# Nanobody recognition of ribosomal protein uS19

Target, small ribosomal subunit protein uS19: MSRSVSKGPFVDLHLVNKVLSARQNNDKKPIKTWSRRSTILPDFIGLTISVHNGRQHVPVFVTENMVGHKLGEFSHTRTFKGHAGDKKAAGSKR

Starting nanobody, numbered sequentially along its chain: QVQLVESGGGLVQAGGSLRLSCAASGSISNAVGVGWYRQAPGKQRELVAAIYLLGTTEYADSVKGRFTLSRDNAKNTVYLQMNSLKPEDTAVYYCNVLRERSYWGQGTQVTVSS

Predicted starting complex, target first:
Amino acid sequence: MSRSVSKGPFVDLHLVNKVLSARQNNDKKPIKTWSRRSTILPDFIGLTISVHNGRQHVPVFVTENMVGHKLGEFSHTRTFKGHAGDKKAAGSKR
Amino acid sequence: QVQLVESGGGLVQAGGSLRLSCAASGSISNAVGVGWYRQAPGKQRELVAAIYLLGTTEYADSVKGRFTLSRDNAKNTVYLQMNSLKPEDTAVYYCNVLRERSYWGQGTQVTVSS
């Protein structure tokens, strides 16, 4: 794992159960989760996990280079940040 | 909650072999991951080998082909067979069991002399 290992990896068991179910049923639909703190495990590679960013679920397709990172690192506010940043620079927001 | 006791470490010459064992006080059959990490002096603890709930294995590049992870769920024990040992493998080796969080053993010293 590329993060601090003094505490070790963490994973929400509800997320693990969803992953197991999806794998067992060969279900390719995105898995919704609020677990931003969960460590990405090799078992997740190839899945799409939609991770909540405080406003919406952002789909994250899991690749090998993501293993060891937390899901929340890939579920940023790009959509909201883009709108907010652009409108802030323009001085208007609807 | 889960207590882990490592054994099998020691002093060995380069090219030699050791087998580490990690006995768990509780069932590891439903663990999300089991494996071994190591920490050399002055360095961060790093993953050596792990096996995850779906059977996927992960090995550090530096140990691939030399180390083999196995588990015996009936005995709640995890093994690390270490072959072709090198001085750079010198470290404290820690057993890890991942359930709701990571559980760690106290570590077993492996020293590989040149």
């Amino acid at each position: 794992m590329s993060r601090s290992v003094s505490k070790g990896p963490f994973v929400d068991l509800h997320l693990v159960n969803k992953v197991l179910s999806a794998r067992q049923n060969n279900d390719k639909k995105p898995i919704k989760t609020w677990s931003r703190r969960s460590t990405i495990l090799p078992d997740f590679i190839g899945l799409t996990i939609s991770v909540h960013n405080g406003r919406q679920h952002v789909p994250v397709f899991v690749t090998e280079n993501m293993v060891g990172h937390k899901l929340g690192e890939f579920s940023h506010t790009r959509t909201f940040k883009g709108h907010a940043g652009d409108k802030k620079a323009a001085g208007s927001k609807r | 909650q889960v207590q882990l006791v490592e054994s099998g470490g020691g002093l060995v010459q380069a090219g030699g072999s050791l087998r580490l064992s990690c006995a768990a006080s509780g069932s590891i059959s439903n663990a999300v991951g089991v494996g071994w990490y190591r920490q050399a002096p002055g360095k961060q603890r790093e993953l050596v080998a792990a096996i995850y709930l779906l059977g996927t294995t992960e090995y550090a590049d530096s140990v691939k082909g030399r180390f083999t992870l196995s588990r015996d769920n009936a005995k709640n024990t995890v093994y690390l067979q270490m072959n072709s040992l090198k001085p750079e493998d010198t470290a404290v080796y820690y057993c890890n069991v991942l359930r709701e969080r990571s559980y760690w053993g106290q570590g077993t010293q492996v020293t590989v002399s040149s």

All structures and binding outcomes here are predictions from modeled complexes, not measurements.

## Round 1

Mutating binder glutamate 58 to glutamine and leucine 98 to arginine is expected to weaken binding greatly. In the starting design, which remains the baseline, Glu58 of CDR2 rests on target Pro42, and Leu98 of CDR3 lies against target Pro9, Val11 and Leu41. The variant cannot be placed reliably. A charge on that nonpolar patch is the likelier cause, though the mutations are not separated.

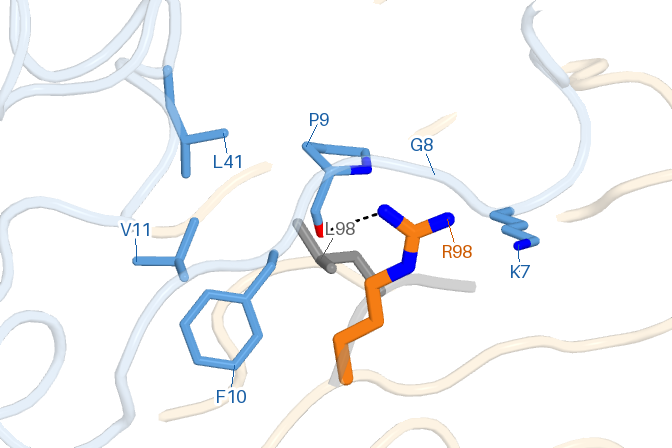
Leucine 98 to arginine near target Pro9, Val11 and Leu41, with the old side chain gray, the new one orange and target residues blue. Each close-up shows one of several predicted models, with close polar atoms joined by dashes; the discussion ignores those that don't recur across predictions.

## Round 2

The model suggests that mutating leucine 53 to lysine and glutamate 100 to tyrosine lowers affinity. Leu53 of CDR2 touches target Leu20 and hydrogen-bonds through its backbone to target Asp43, while Glu100 of CDR3 touches target Leu13. No dependable binding geometry emerges, and the pair is dropped. Either charge at 53 or bulk at 100 could be responsible.

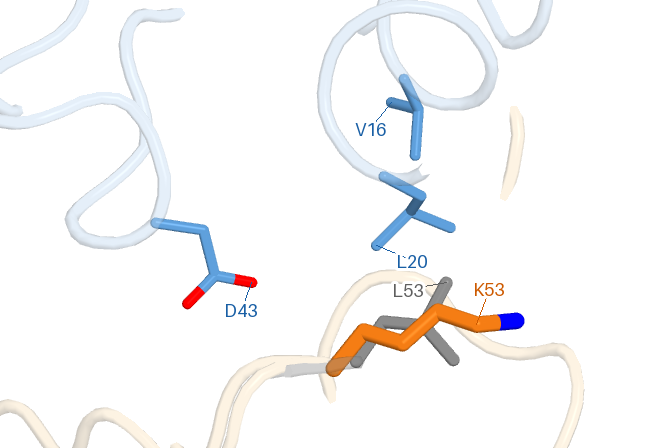
Leucine 53 to lysine near target Val16, Leu20 and Asp43.

## Round 3

Due to the mutation of leucine 54 to asparagine, the predicted interaction is severely undermined. Leu54 of CDR2 lies against target Leu20, Arg23 and Asp43, with a backbone hydrogen bond to the last. The variant's position is uncertain, and leucine stays. A polar amide is probably a poor partner for Leu20 and the hydrocarbon stem of Arg23.

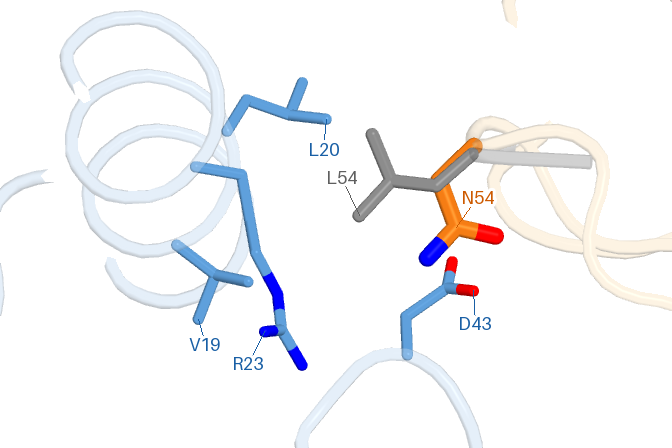
Leucine 54 to asparagine, laid onto the baseline pose near target Leu20, Arg23 and Asp43.

## Round 4

When threonine 56 to serine and arginine 99 to asparagine are introduced, the modeled complex is much tighter. In CDR2, Ser56 keeps threonine's contact with target Pro42 and hydrogen bond to target Asp43, and adds packing and a backbone hydrogen bond to Asp43. In CDR3, Arg99 only grazed target Val11 and Leu13, and Asn99 grazes just Leu13.

Neighboring Glu100 now touches target Phe10 and pairs its backbone with that of target Val11, though it also nears the like charge of target Asp12. Both loops appear better seated, so neither mutation takes sole credit. The pair enters the baseline.

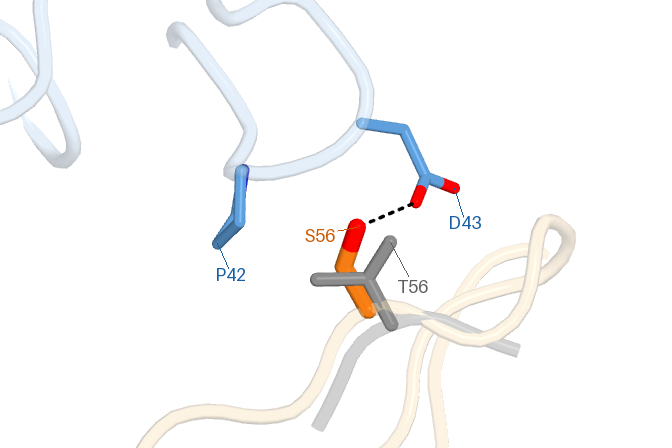
Threonine 56 to serine beside target Pro42 and Asp43.

## Round 5

Mutating glutamate 100 to aspartate is expected to weaken binding sharply. Glu100 lies along target Phe10, Asp12 and Leu13, hydrogen-bonding to the backbones of target Val11 and Leu13. The variant finds no convincing placement and is discarded. The shorter side chain may keep the repulsion from Asp12 while losing the reach for compensating contacts.

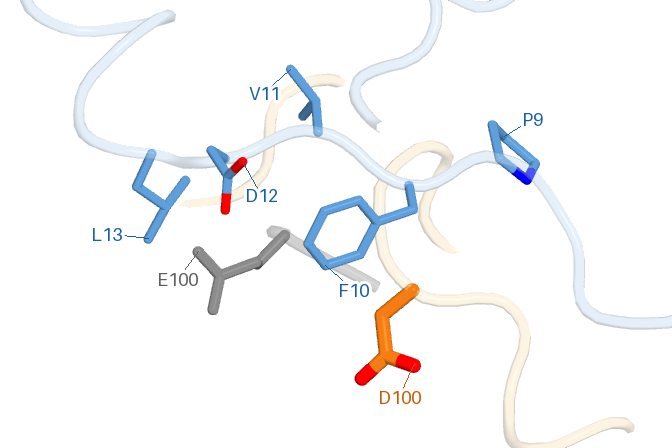
Glutamate 100 to aspartate, laid onto the baseline pose near target Phe10, Val11, Asp12 and Leu13.

## Round 6

The model suggests that mutating glutamate 100 to glycine raises affinity. All side-chain contacts at this position vanish, along with the negative charge beside target Asp12, but the backbone hydrogen bond to target Val11 survives. Relief from repulsion apparently outweighs the lost packing. Gly100 joins the baseline.

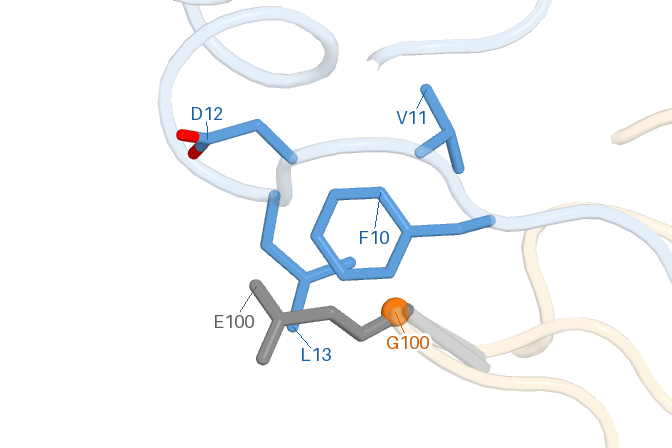
Glutamate 100 to glycine beside target Phe10, Val11, Asp12 and Leu13.

## Round 7

Due to the mutations leucine 53 to phenylalanine and glutamate 58 to glutamine, the predicted interaction is reinforced. Leu53 packed only against target Leu20, whereas Phe53 reaches target Val16, Val19, Leu20, Leu41, Asp43 and Phe44 and keeps the backbone bond to Asp43. Gln58 touches target Pro42 just as glutamate did.

A ring filling this largely hydrophobic pocket is the plausible explanation, although removing the charge at 58 may contribute. Both mutations are carried forward.

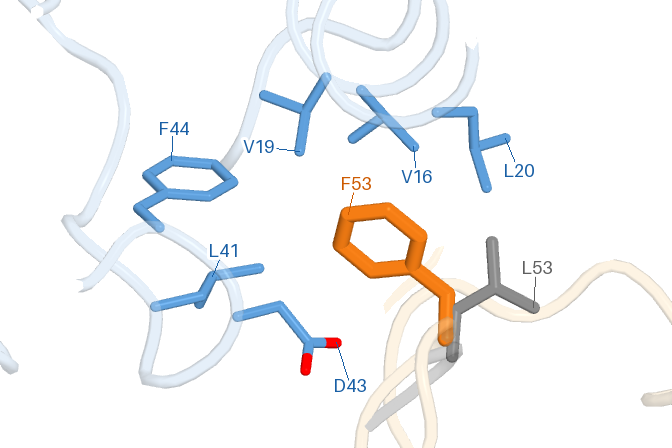
Leucine 53 to phenylalanine among target Val16, Val19, Leu20, Leu41, Asp43 and Phe44.

## Round 8

When leucine 98 to phenylalanine is introduced, the modeled complex is much weaker. Leu98 spans target Pro9, Phe10, Val11 and Leu41, but the ring keeps only Phe10 and Val11. Binder Val32 and Gly100 also lose their contact and hydrogen bond, respectively, with target Val11, and binder Ser102 leaves target Gly8. The site seems to demand shape as well as hydrophobicity, and leucine is retained.

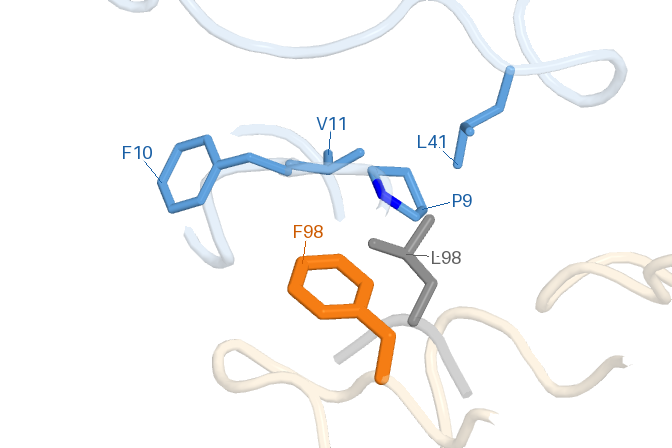
Leucine 98 to phenylalanine against target Pro9, Phe10, Val11 and Leu41.

## Round 9

Mutating valine 32 to glycine and arginine 101 to asparagine is expected to weaken binding. Val32 of CDR1 covers target Val11 and Val16, which glycine hardly reaches. In CDR3, Asn101 settles on target Phe10, which arginine only brushed, and Ser102 gains a backbone hydrogen bond with target Pro9. These gains probably fail to offset the lost hydrophobic cover, and the baseline stands.

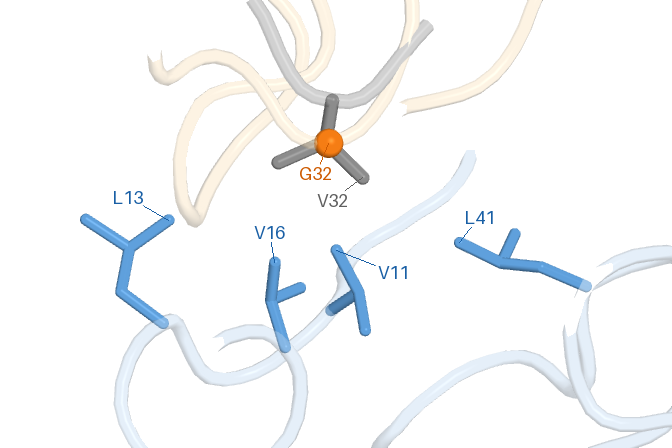
Valine 32 to glycine near target Val11, Leu13, Val16 and Leu41.

## Round 10

The model suggests that mutating leucine 54 to valine and serine 56 to glycine lowers affinity. Val54 still touches target Asp43 but no longer reaches target Leu20 or Arg23. Gly56 gives up serine's contact with target Pro42 and its side-chain hydrogen bond to Asp43. Both backbone bonds to Asp43 persist, which suggests that the side chains matter too. Neither mutation is kept.

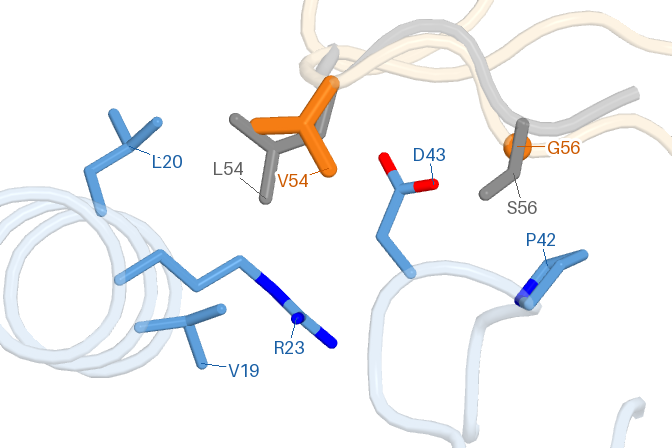
Leucine 54 to valine and serine 56 to glycine near target Leu20, Arg23, Pro42 and Asp43.

## Round 11

Due to the mutations leucine 54 to serine and serine 56 to glycine, the predicted interaction is badly undermined. The same contacts disappear as in round 10, and again the backbone bonds to target Asp43 remain. The two variants differ only at 54, so the larger loss points to a preference for nonpolar bulk there, consistent with round 3. The baseline is unchanged.

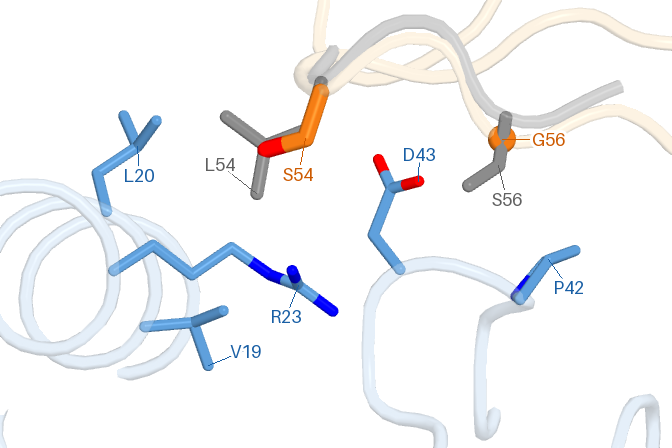
Leucine 54 to serine and serine 56 to glycine near target Leu20, Arg23, Pro42 and Asp43.

## Round 12

When tyrosine 52 to phenylalanine and phenylalanine 53 to tyrosine are introduced, the modeled complex is far weaker. Phe52 of CDR2 preserves tyrosine's packing on target Leu41 and Pro42. Tyr53, however, retains only target Leu20 and loses the backbone bond to target Asp43. Binder Ser56 loses its own backbone bond to Asp43, and binder Leu98 parts from target Pro9.

The pocket probably cannot accommodate a hydroxyl, though the change at 52 may share the blame. The swap is not adopted.

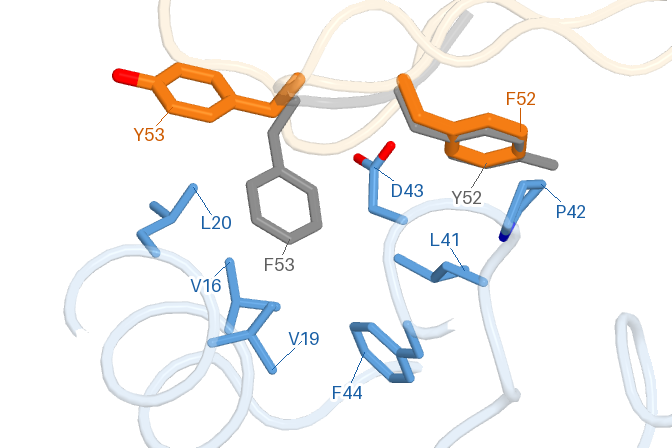
Tyrosine 52 to phenylalanine and phenylalanine 53 to tyrosine near target Val16, Leu20, Leu41, Pro42 and Phe44.

## Round 13

Mutating phenylalanine 53 to methionine and glycine 100 to glutamate is expected to weaken binding. Met53 keeps target Val16, Leu20 and the backbone bond to Asp43, but leaves the rest of the pocket untouched. Glu100 regains target Phe10 and Leu13 while returning a negative charge to the vicinity of target Asp12. Given rounds 6 and 7, both changes plausibly cost something, and both are set aside.

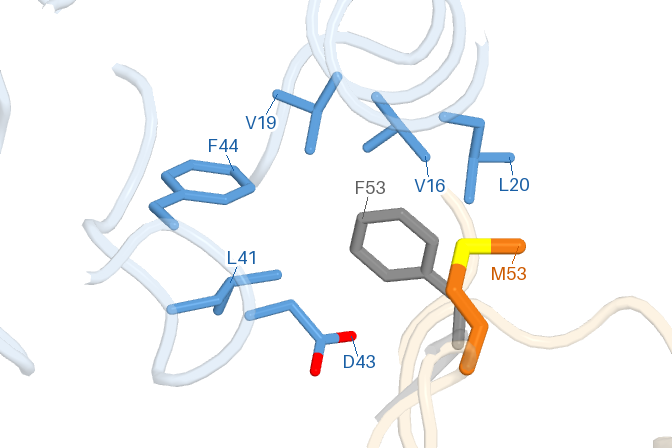
Phenylalanine 53 to methionine among target Val16, Val19, Leu20, Leu41 and Phe44.

## Round 14

The model suggests that mutating phenylalanine 53 to proline and glycine 55 to serine leaves affinity far lower. Pro53 touches only target Leu20 and, lacking an amide hydrogen, cannot donate a backbone bond to target Asp43. Ser55 of CDR2 forms new hydrogen bonds to Asp43, which glycine scarcely touched, but binder Leu54 loses its packing on Asp43 and binder Ser56 leaves target Pro42.

Further away, binder Val32 trades target Val11 for Leu13, and binder Ser102 gains a backbone bond with target Pro9. The added bonds seem unable to repay an emptied pocket, and the baseline holds.

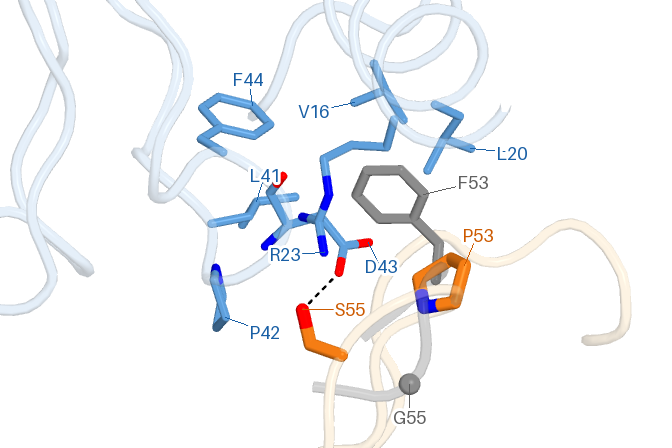
Phenylalanine 53 to proline and glycine 55 to serine near target Leu20, Pro42, Asp43 and Phe44.

## Round 15

Due to the mutation of arginine 101 to lysine, the predicted interaction is neither reinforced nor undermined to any clear degree. Both side chains are long and positive, and both merely skim target Pro9 and Phe10. The position appears peripheral, and arginine stays.

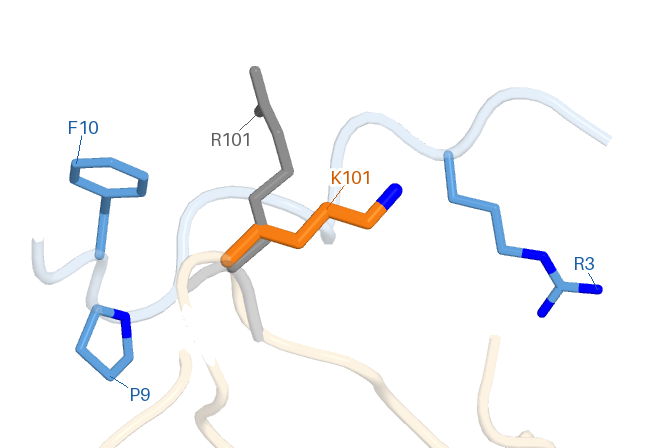
Arginine 101 to lysine near target Arg3, Pro9 and Phe10.

## Round 16

When glycine 100 to aspartate is introduced, the modeled complex is much weaker. The binder shifts, the backbone bond from position 100 to target Val11 is lost, and Asp100 makes no lasting contact. Binder Leu98 leaves target Phe10, Val11 and Leu41. In exchange, binder Tyr52 meets target Pro9, and binder Asn99 reaches target Phe10 and the Val11 backbone.

As in round 5, a short acidic side chain seems incompatible with the neighborhood of target Asp12. Glycine is retained.

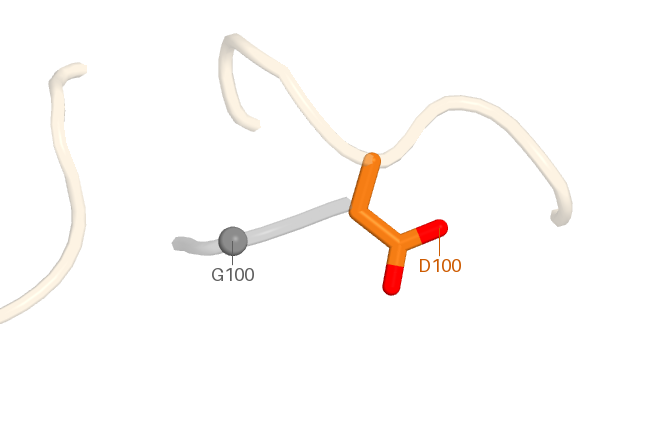
Glycine 100 to aspartate, with the old binder laid onto the new pose and no target residue near enough to draw.

## Round 17

Mutating tyrosine 52 to leucine is expected to weaken binding greatly. Tyr52 lies across target Leu41 and Pro42, and without it the binder has no well-defined position. Aromatic faces stack well on proline, which may be why an aliphatic substitute falls short. Tyrosine stays.

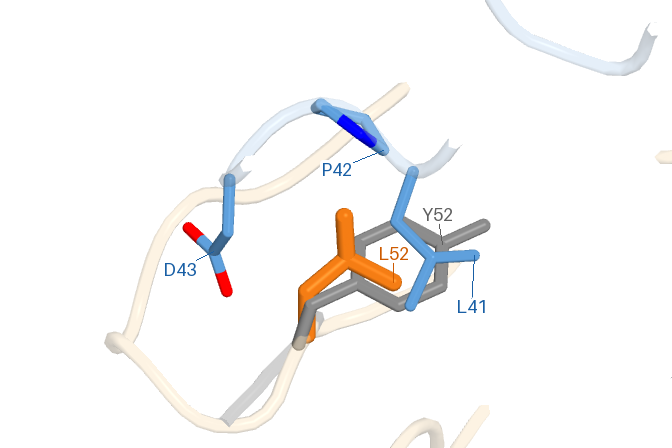
Tyrosine 52 to leucine, laid onto the baseline pose near target Leu41, Pro42 and Asp43.

## Round 18

The model suggests that mutating tyrosine 52 to aspartate and serine 56 to aspartate leaves affinity much lower. The pair removes the ring from target Leu41 and Pro42 and replaces a hydrogen-bond donor to target Asp43 with a like charge. No reliable complex is obtained, so either or both may be responsible. Neither is kept.

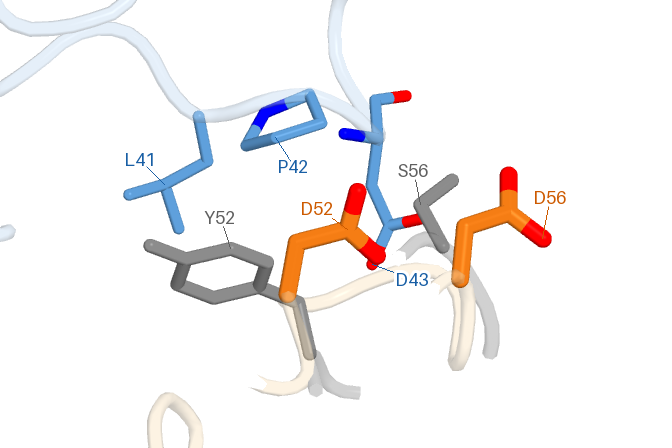
Tyrosine 52 to aspartate and serine 56 to aspartate, laid onto the baseline pose near target Leu41, Pro42 and Asp43.

## The resulting design

The best design is the baseline from round 7: QVQLVESGGGLVQAGGSLRLSCAASGSISNAVGVGWYRQAPGKQRELVAAIYFLGSTQYADSVKGRFTLSRDNAKNTVYLQMNSLKPEDTAVYYCNVLNGRSYWGQGTQVTVSS

It carries leucine 53 to phenylalanine, threonine 56 to serine, glutamate 58 to glutamine, arginine 99 to asparagine and glutamate 100 to glycine. Its interface is modeled with confidence, and its predicted binding is far stronger than that of the starting design.

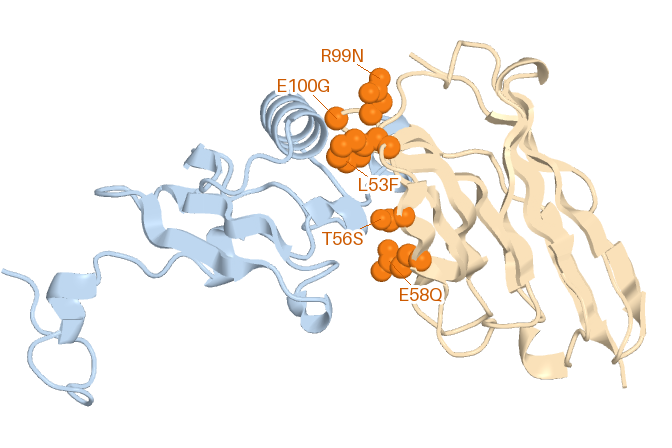
The whole final complex, with the target pale blue, the binder pale orange and side chains that differ from the start as orange spheres.

## What uS19 asks of a binder

In CDR2, the predictions favor phenylalanine at 53, filling the pocket lined by target Val16, Val19, Leu20, Leu41 and Phe44. They favor an aromatic ring at 52 over target Leu41 and Pro42, and leucine at 54 against target Leu20 and Arg23. Target Asp43 is the polar anchor, held by the backbones of binder residues 53, 54 and 56 and the hydroxyl of Ser56.

Along the target loop from Lys7 to Val11, the predictions favor leucine at 98, valine at 32 and glycine at 100, whose backbone pairs with target Val11. Binder Ser102 and framework residues Tyr37 and Trp104 complete this edge, though none was varied. Position 101 accepts either arginine or lysine.

The predictions disfavor acidic side chains facing target Asp12 and probably Asp43, polar or charged groups on the hydrophobic patches, shorter side chains at 54, and a ring at 98. Aromatic bulk appears to help only where the target has room for it.